An arginine on a loop of the target, an acylphosphatase from the Terrabacteria group, meets the starting antibody in several ways at once: it pairs with an acidic side chain, hydrogen-bonds to the antibody's backbone and lies close to another positive charge. The rest of the site takes in the glycine-rich loop that follows it and the neighbouring strands. All structures and outcomes here are model predictions, so experiments might show different effects on binding.

The target sequence: MTETPQRLTAWVHGRVQGVGFRWWTRARALELGLVGHATNHVDGRVLVIAEGERAALERLLELLRSPGTPGEVNLVVDSWEPARGGLNGFVER

The starting antibody Fv: VH: QITLKESGPTLVKPTQTLTLTCTVSGFSLTIYNVHWIRQPPGKALEWLGVITDRGNKDYNAAFMSRLTITKDNSKNQVVLTMNNMDPVDTATYYCARLVVGSDDDAYWGQGTLVTVSS VL: DIQMTQSPSSLSASVGDRVTITCKASQDVIIELAWYQQKPGKAPKLLIYDGRFRYTGVPDRFSGSGYGTDFTFTISSLQPEDIATYFCQQYRRYPYTFGQGTKLEIK

Co-folded model of the target and the binder:
Amino acid sequence: MTETPQRLTAWVHGRVQGVGFRWWTRARALELGLVGHATNHVDGRVLVIAEGERAALERLLELLRSPGTPGEVNLVVDSWEPARGGLNGFVER
Amino acid sequence: QITLKESGPTLVKPTQTLTLTCTVSGFSLTIYNVHWIRQPPGKALEWLGVITDRGNKDYNAAFMSRLTITKDNSKNQVVLTMNNMDPVDTATYYCARLVVGSDDDAYWGQGTLVTVSS
Amino acid sequence: DIQMTQSPSSLSASVGDRVTITCKASQDVIIELAWYQQKPGKAPKLLIYDGRFRYTGVPDRFSGSGYGTDFTFTISSLQPEDIATYFCQQYRRYPYTFGQGTKLEIK
């Protein structure tokens, strides 16, 4: 049985820009074998888009909500879709 | 150097089947998706479908009853087949790597004009 | 399907003018919107991706802004070589869809 890769879209609210949060997120995503990006948004949020196995994505989401993050995460709003593919690596933006 | 190039017939009669081949160079079809897009003269671009790095396909519902996309990773070829062509299908057909959120994702073929007429 | 509506459909401006084109999506596309330039007989050329990031080699006079459903593309100082049609494209969901285009002419 082949599991279908998923796509996580997560909006991260809090004091999350300029504190190493995107760097930390990339490191965790790479450890989990995920592809995608973490992108600063103009309103102070960080957008995280990640694709891979559902279990790895759920682990990433758990980490984004954990007290171990750089800065201070107040809220993570998540949504899920089938992966599109074609992504390579995990980048900060 | 990354390139995509469309090849195939430029004139097709109504009811015939169109087959176009996209030959790619400089990247692997096992890593990147390839899309087919068309543009009728003077009109907006229309997305036809995609074949993914894993070989999965997604088609625009407007065309999916007569559209097939396949690929051969070892030959660097992606093939579009469209059945039952009609004069309204006259368009420039492109294959492309489309943007997915990276600054190295956008590569379009030069396009090939396919005219459907008697 | 997500419909993309551009405004205006055509535009005439002078060299040095600031040009603004808008694109509205019928559903939330988050940031997954691109802007293309297309000259007659040529394939589209990517200018802006993810709403605001300039593609490699694109001049600074081209910029994008917005998120969600409302996006804006700007040429800060129009140059003669910018005569073209400009399209937006969403890549949030299949089928990918394109705006109808804005034809830009120099007076």

Antibody residues are marked heavy or light and numbered sequentially along each chain, without an antibody numbering scheme. The loop arginine is target Arg84. At the start, the heavy chain mostly faces the target loop around Gly85 and Leu87, while the light chain covers strand residues including target Arg7, Trp11, Leu47 and Glu81. Both chains reach target Arg93. Each trial makes one or more swaps in the working design, the best so far, and is compared with it.

## Trial 1: heavy 102, light 92 and 93

What happens when heavy p.Ser102Thr in CDR-H3 joins light p.Arg92Gln and p.Arg93Lys in CDR-L3? The combination comes out ahead in the prediction and becomes the working design.

Heavy Ser102 only grazes target Arg93. Threonine keeps the hydroxyl and adds a methyl group, and it settles against target Gly36, Leu87 and Asn88, hydrogen-bonding to the Asn88 backbone. Light Gln92 keeps its backbone hydrogen bond to target Arg84 and removes a positive charge from beside target Arg7 and Arg84. Both light swaps give up salt bridges to target Glu81. The threonine's closer fit is a plausible source of the gain, but no swap is tested alone.

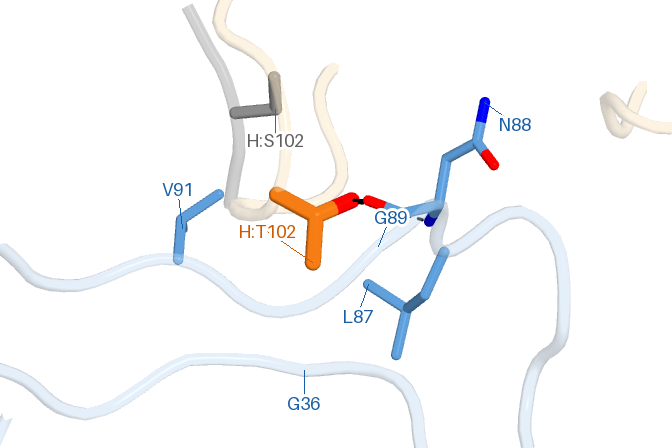
Heavy p.Ser102Thr, with the old side chain in gray, the new one in orange and target Gly36, Leu87, Asn88, Gly89 and Val91 in blue. The close-ups each come from a single predicted structure, whose polar contacts are dashed; only those that persist from model to model count as bonds in the text.

## Trial 2: heavy 103

How does heavy p.Asp103Leu, one step further along CDR-H3, fare? It ranks far worse and is dropped.

Heavy Asp103 has no lasting contact with the target, yet with leucine there the antibody cannot be placed reliably. The contacts do not explain this. The aspartate may help shape the loop, or the position may be too exposed for a hydrophobic side chain.

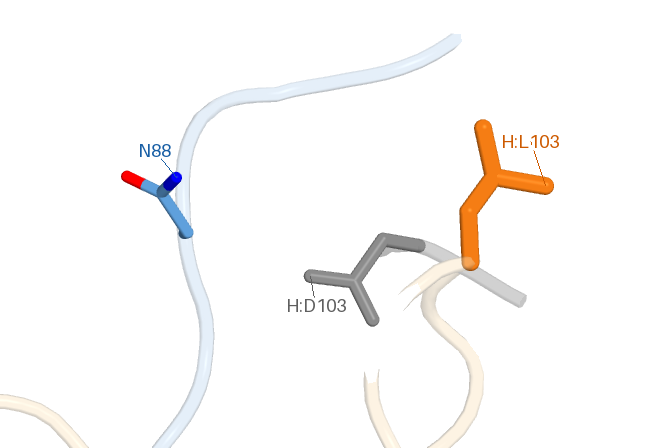
Heavy p.Asp103Leu, shown with target Asn88.

## Trial 3: heavy 31

What does a polar side chain do in CDR-H1, through heavy p.Ile31Asn? The prediction is essentially unchanged, and the working design keeps its isoleucine.

Heavy Ile31 brushes target Gly86 and Asn88, while asparagine brushes only Gly86. Neither engages the loop firmly in this design, which probably leaves little to gain or lose between them.

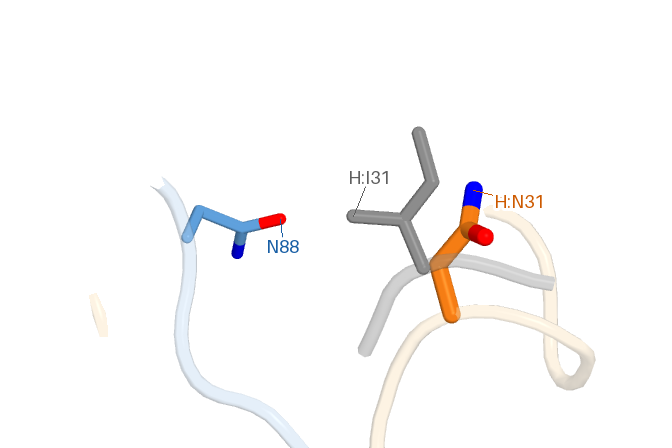
Heavy p.Ile31Asn, shown with target Asn88.

## Trial 4: light 32

What follows when light p.Glu32Ile trades a charge in CDR-L1 for a branched hydrocarbon? The calculation strongly disfavors it, so the glutamate stays.

Light Glu32 forms salt bridges with target Arg7 and Arg84. Isoleucine cannot pair with either, and the variant yields no trustworthy model of the complex. These arginines likely need a compensating negative charge when the antibody covers them.

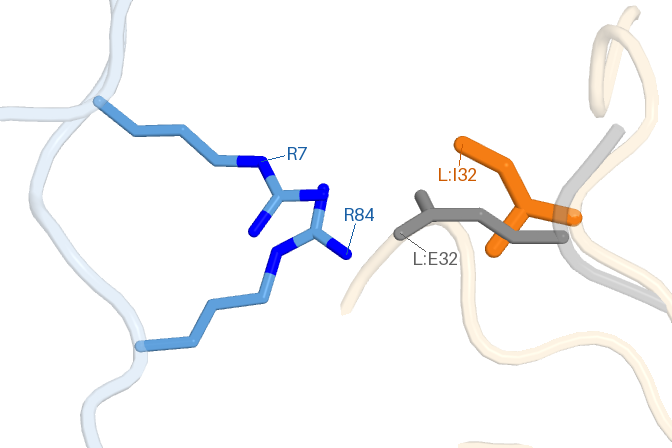
Light p.Glu32Ile laid onto the earlier design's pose, with target Arg7 and Arg84.

## Trial 5: heavy 100

How does the design respond to an added acid in CDR-H3, heavy p.Val100Glu? It falls far behind in the prediction, and the swap is discarded.

Heavy Val100 rests against target Leu87, a pairing of nonpolar side chains. With glutamate, the antibody's position becomes uncertain. A carboxylate is costly to strip of water and leucine offers it no polar partner, which may account for the loss.

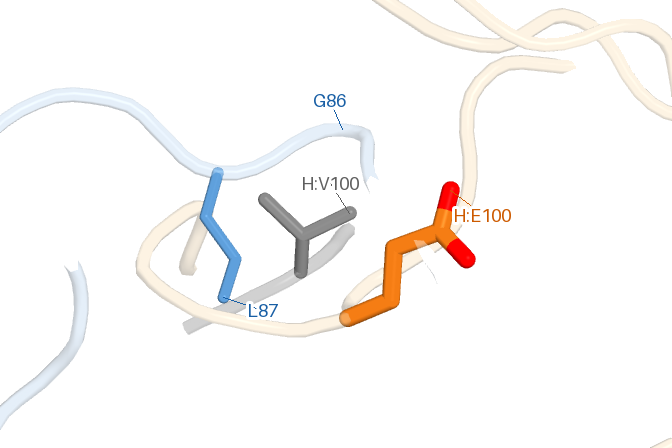
Heavy p.Val100Glu, shown with target Gly86 and Leu87.

## Trial 6: light 96

What comes of light p.Tyr96Pro in CDR-L3? This variant ranks far worse, leaving the working design as it is.

Light Tyr96 makes no persistent target contact, so no lost contact explains why the proline variant lacks a dependable placement. This position commonly lies where the heavy and light domains meet. Removing the ring and restricting the backbone could disturb the support beneath the binding loops.

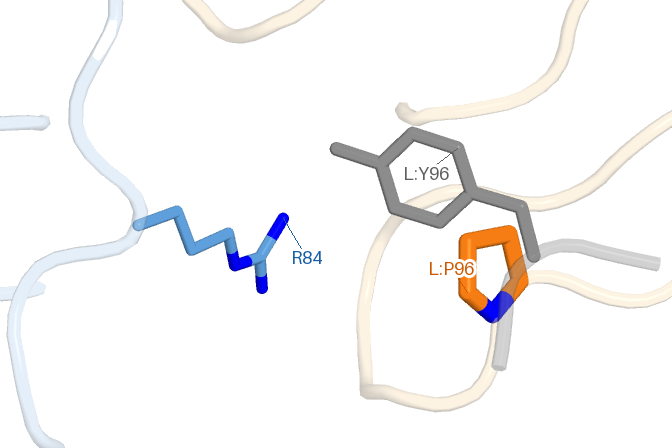
Light p.Tyr96Pro, shown with target Arg84.

## Trial 7: heavy 102

What is the effect of proline in CDR-H3, as heavy p.Thr102Pro? It is heavily disfavored by the calculation, and threonine is retained.

Heavy Thr102 fits against target Gly36, Leu87 and Asn88 and hydrogen-bonds to the Asn88 backbone. Proline has neither a hydroxyl nor a backbone NH, and it limits how the loop can bend. Either change could matter, but the modelled complex is too uncertain to distinguish them.

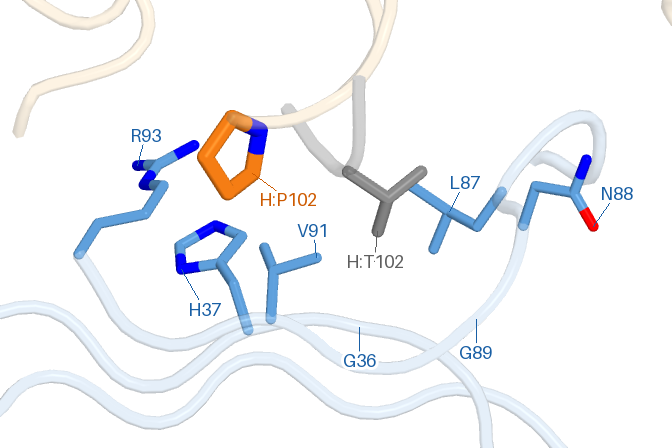
Heavy p.Thr102Pro laid onto the earlier design's pose, with target residues including Gly36, Leu87 and Asn88.

## Trial 8: heavy 102, light 31 and 32

How do heavy p.Thr102Lys, light p.Ile31Leu and light p.Glu32Tyr fare together? They come out far behind, and none is kept.

The swaps alter the threonine beside target Leu87 and Asn88, the isoleucine against target Leu47, and the glutamate paired with target Arg7 and Arg84. No reliable arrangement emerges from which to read new contacts. Losing the acid could be enough, as trial 4 suggests, though the other swaps may contribute.

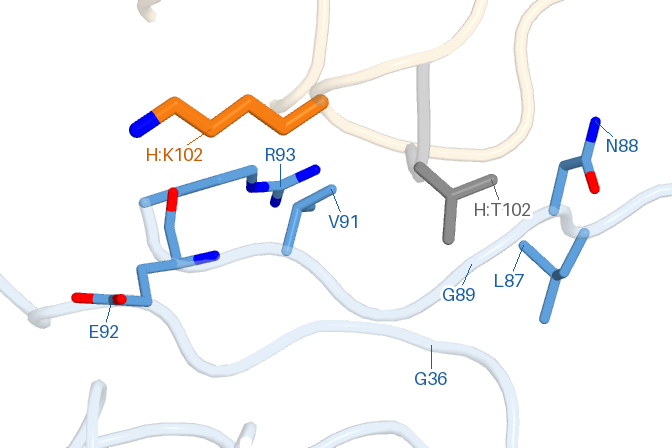
Heavy p.Thr102Lys laid onto the earlier design's pose, with target residues including Gly36, Leu87, Asn88 and Arg93.

## Trial 9: light 55 and 92

What results from pairing light p.Tyr55Ala in CDR-L2 with light p.Gln92Arg, which restores the starting residue? The calculation strongly favors the pair, and both swaps enter the working design.

Light Arg92 regains the salt bridge to target Glu81 and keeps the backbone hydrogen bond to target Arg84, although it brings a like charge near that arginine. Neither tyrosine nor alanine at light 55 holds a contact with the target. Elsewhere, heavy Ile31 now lies against target Asn88. The salt bridge is the most visible explanation, but the smaller alanine could also let the loops settle differently, and this trial cannot separate the two.

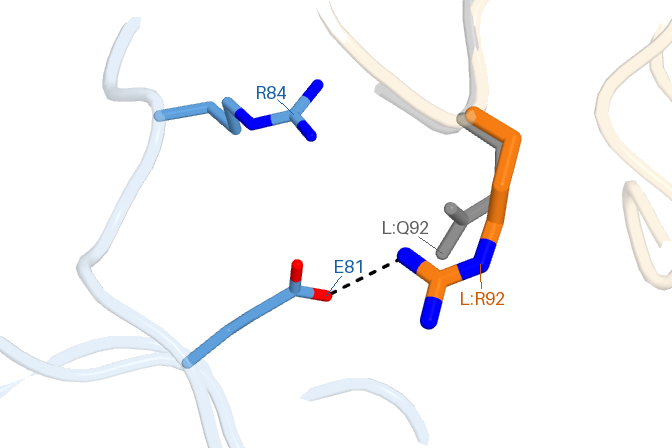
Light p.Gln92Arg, shown with target Glu81 and Arg84.

## Trial 10: light 32

Where does light p.Glu32Leu place the updated design? It ranks far worse, and glutamate remains.

In this working design, light Glu32 pairs with target Arg7. Leucine offers similar bulk without the charge, and the prediction no longer settles on a credible complex. Together with the isoleucine result, this points to charge as the property that matters here.

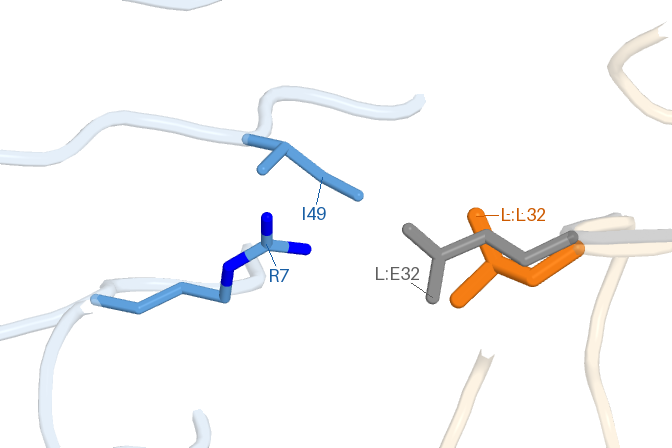
Light p.Glu32Leu laid onto the earlier design's pose, with target Arg7 and Ile49.

## Trial 11: heavy 31

What does a long, charged side chain bring to CDR-H1 in heavy p.Ile31Lys? The variant ranks better and is carried forward.

Where heavy Ile31 simply leans on target Asn88, the lysine hydrogen-bonds to it through its own backbone. Heavy Asp53 also gains contact with target Gly85 and a hydrogen bond to the Gly86 backbone. Since the lysine forms no salt bridge, the benefit may come from better seating along the target loop. Polarity alone seems insufficient, given that asparagine makes no difference in the earlier design.

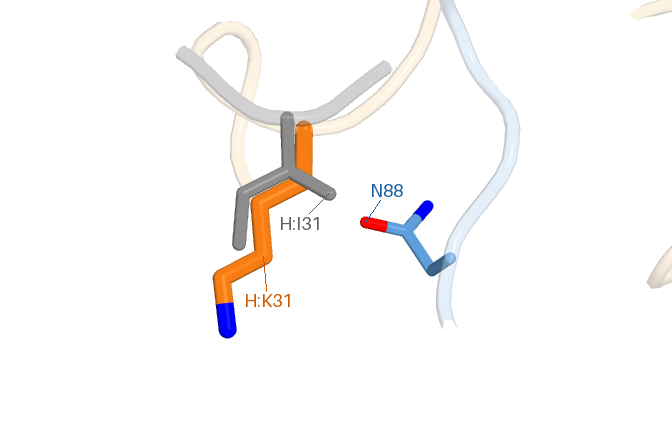
Heavy p.Ile31Lys, shown with target Asn88.

## Trial 12: heavy 53 and 99

How does heavy p.Asp53Asn in CDR-H2 combine with heavy p.Val99Tyr in CDR-H3? The pair comes out behind in the prediction and is set aside.

Heavy Asn53 preserves the hydrogen bond to the target Gly86 backbone but loses the close fit against Gly85. Heavy Tyr99 hydrogen-bonds to target Arg93, whereas valine has no stable contact. An added hydrogen bond thus does not guarantee improvement. The looser fit, the lost charge or the bulky ring could each be responsible.

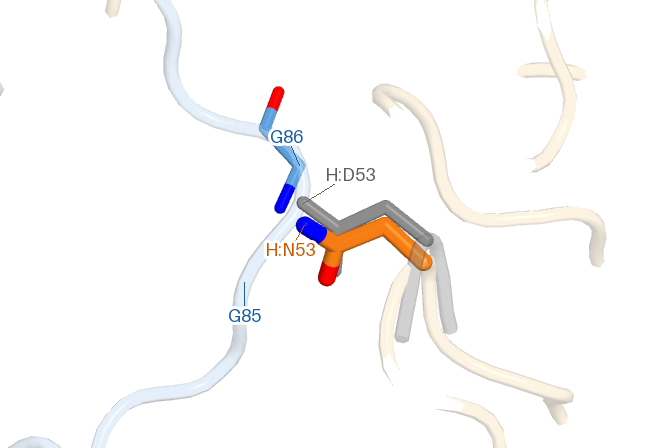
Heavy p.Asp53Asn, shown with target Gly85 and Gly86.

## Trial 13: light 92

What does light p.Arg92Gln do on its own? It ranks about level with the working design, which keeps arginine.

Glutamine loses both the attraction to target Glu81 and the repulsion from target Arg84, while the backbone hydrogen bond to Arg84 persists. Light Asp50 also gains close contact with target Arg93. The electrostatic changes may roughly cancel. This hints that light Ala55 matters in trial 9, although that swap is never tested alone.

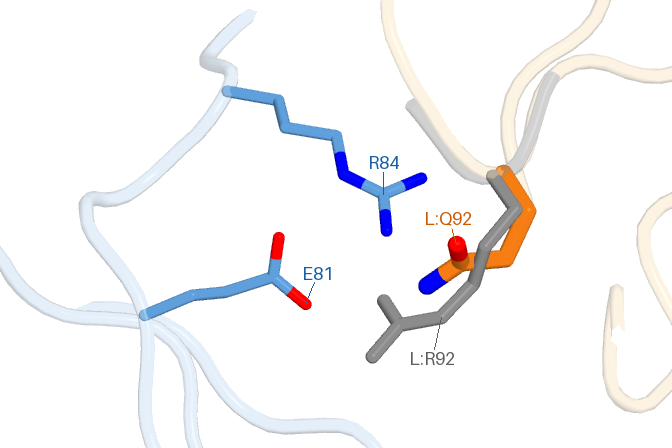
Light p.Arg92Gln, shown with target Glu81 and Arg84.

## Trial 14: heavy 33 and 101

What happens with heavy p.Asn33Asp in CDR-H1 and heavy p.Gly101Leu in CDR-H3? They are strongly disfavored by the calculation, and neither is adopted.

Heavy Asn33 hydrogen-bonds to the backbone of target Arg84, Gly85 and Gly86. Aspartate, which lacks the amide's donor group, merely skims them. Heavy Leu101 touches target His37 and Leu87 but loses glycine's backbone hydrogen bond to target Arg93. Heavy Lys31 and Asp53 also lose their bonds to the target loop, while light Ile30 gains contact with target Leu47. The new packing apparently cannot replace the hydrogen-bond network, though either swap could be the main cause.

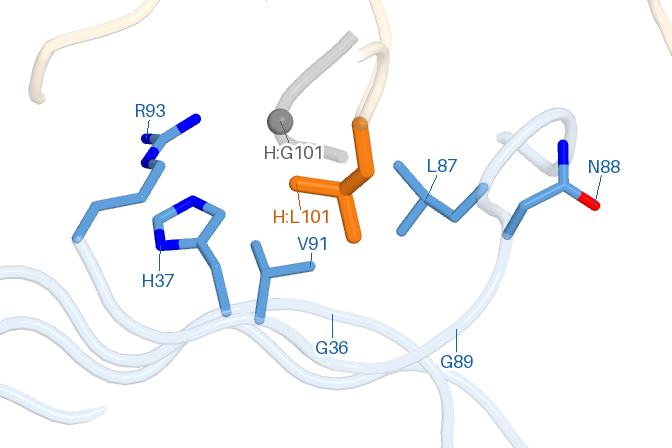
Heavy p.Gly101Leu, shown with target residues including His37, Leu87 and Arg93.

## Trial 15: heavy 53 and light 31

How does the prediction treat heavy p.Asp53Gly alongside light p.Ile31Leu? The variant comes out far behind, so the working design stands.

Glycine at heavy 53 gives up the contacts with target Gly85 and Gly86, and heavy Asn33 loses its bond to the Gly86 backbone. Light Leu31 still meets target Leu47, as isoleucine does. New packing of heavy Val100 against target Gly86 and light Asp50 against target Arg93 does not make up the difference. The contacts cast more suspicion on the glycine, without isolating it.

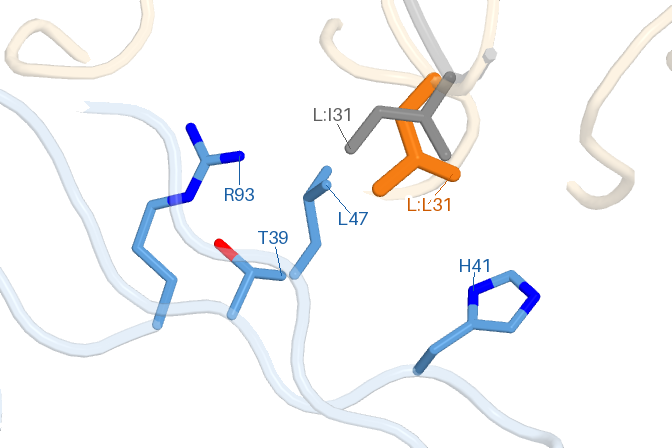
Light p.Ile31Leu, shown with target Thr39, His41, Leu47 and Arg93.

## Trial 16: heavy 54 and 100, light 53

What is the joint effect of heavy p.Arg54Lys, heavy p.Val100Ile and light p.Phe53Leu? The set ranks far worse and is not taken up.

In CDR-H2, heavy Lys54 loses arginine's contact with target Pro5. In CDR-L2, light Phe53 lies against target Thr39 and Arg93, whereas leucine hardly reaches Arg93. Heavy Ile100 keeps target Leu87 and adds Arg84, the heavy Asp103 backbone bonds to target Arg93, and light Ile30 meets target Leu47. Flat aromatic rings suit packing against arginine, so losing the phenylalanine may be costly, but the swaps cannot be judged separately.

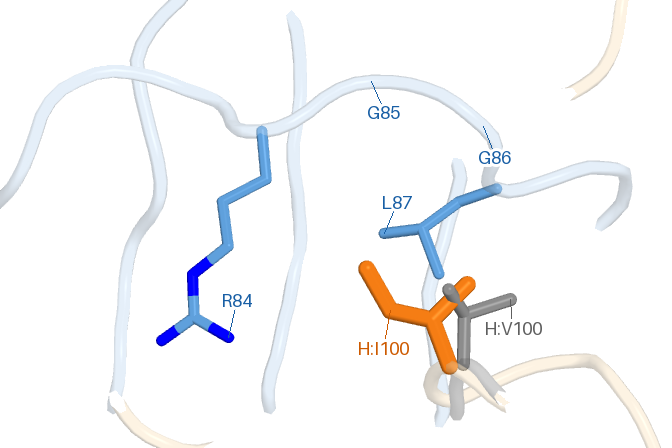
Heavy p.Val100Ile, shown with target Arg84, Gly85, Gly86 and Leu87.

## The resulting design

The best design overall comes from trial 11 and ranks far better than the start. It carries heavy p.Ile31Lys and p.Ser102Thr with light p.Tyr55Ala and p.Arg93Lys.

Its sequence: VH: QITLKESGPTLVKPTQTLTLTCTVSGFSLTKYNVHWIRQPPGKALEWLGVITDRGNKDYNAAFMSRLTITKDNSKNQVVLTMNNMDPVDTATYYCARLVVGTDDDAYWGQGTLVTVSS VL: DIQMTQSPSSLSASVGDRVTITCKASQDVIIELAWYQQKPGKAPKLLIYDGRFRATGVPDRFSGSGYGTDFTFTISSLQPEDIATYFCQQYRKYPYTFGQGTKLEIK

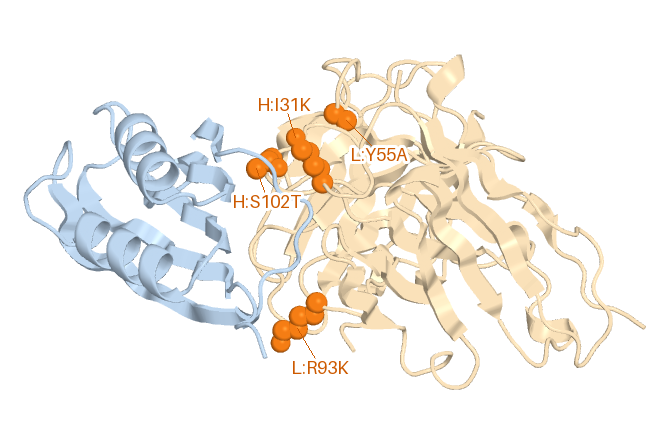
The whole final complex, with the target in pale blue, the antibody in pale orange and side chains that differ from the start as orange spheres.

Along the target loop from Arg84 to Asn88, the predictions favor hydrogen bonds, many to the target's backbone, supplied by heavy Asn33, Asp53 and Thr102 and the backbone of heavy Lys31. They also favor a compact nonpolar side chain at heavy 100 against target Leu87, and an acid at light 32 facing target Arg7 and Arg84.

The best-ranked design surrounds target Arg93 with the acid of light Asp50, the ring of light Phe53 and the backbone of heavy Gly101, and covers target Trp11 and Leu47 with light Ile30 and Ile31, though none of these is tested alone. Light 92 accepts arginine or glutamine about equally.

The predictions disfavor hydrophobic replacements for light Glu32, an acid at heavy 100, proline at heavy 102, and combinations that loosen the hold on the target loop. They also disfavor leucine at heavy 103 and proline at light 96, so a position without steady target contacts is not necessarily free to change.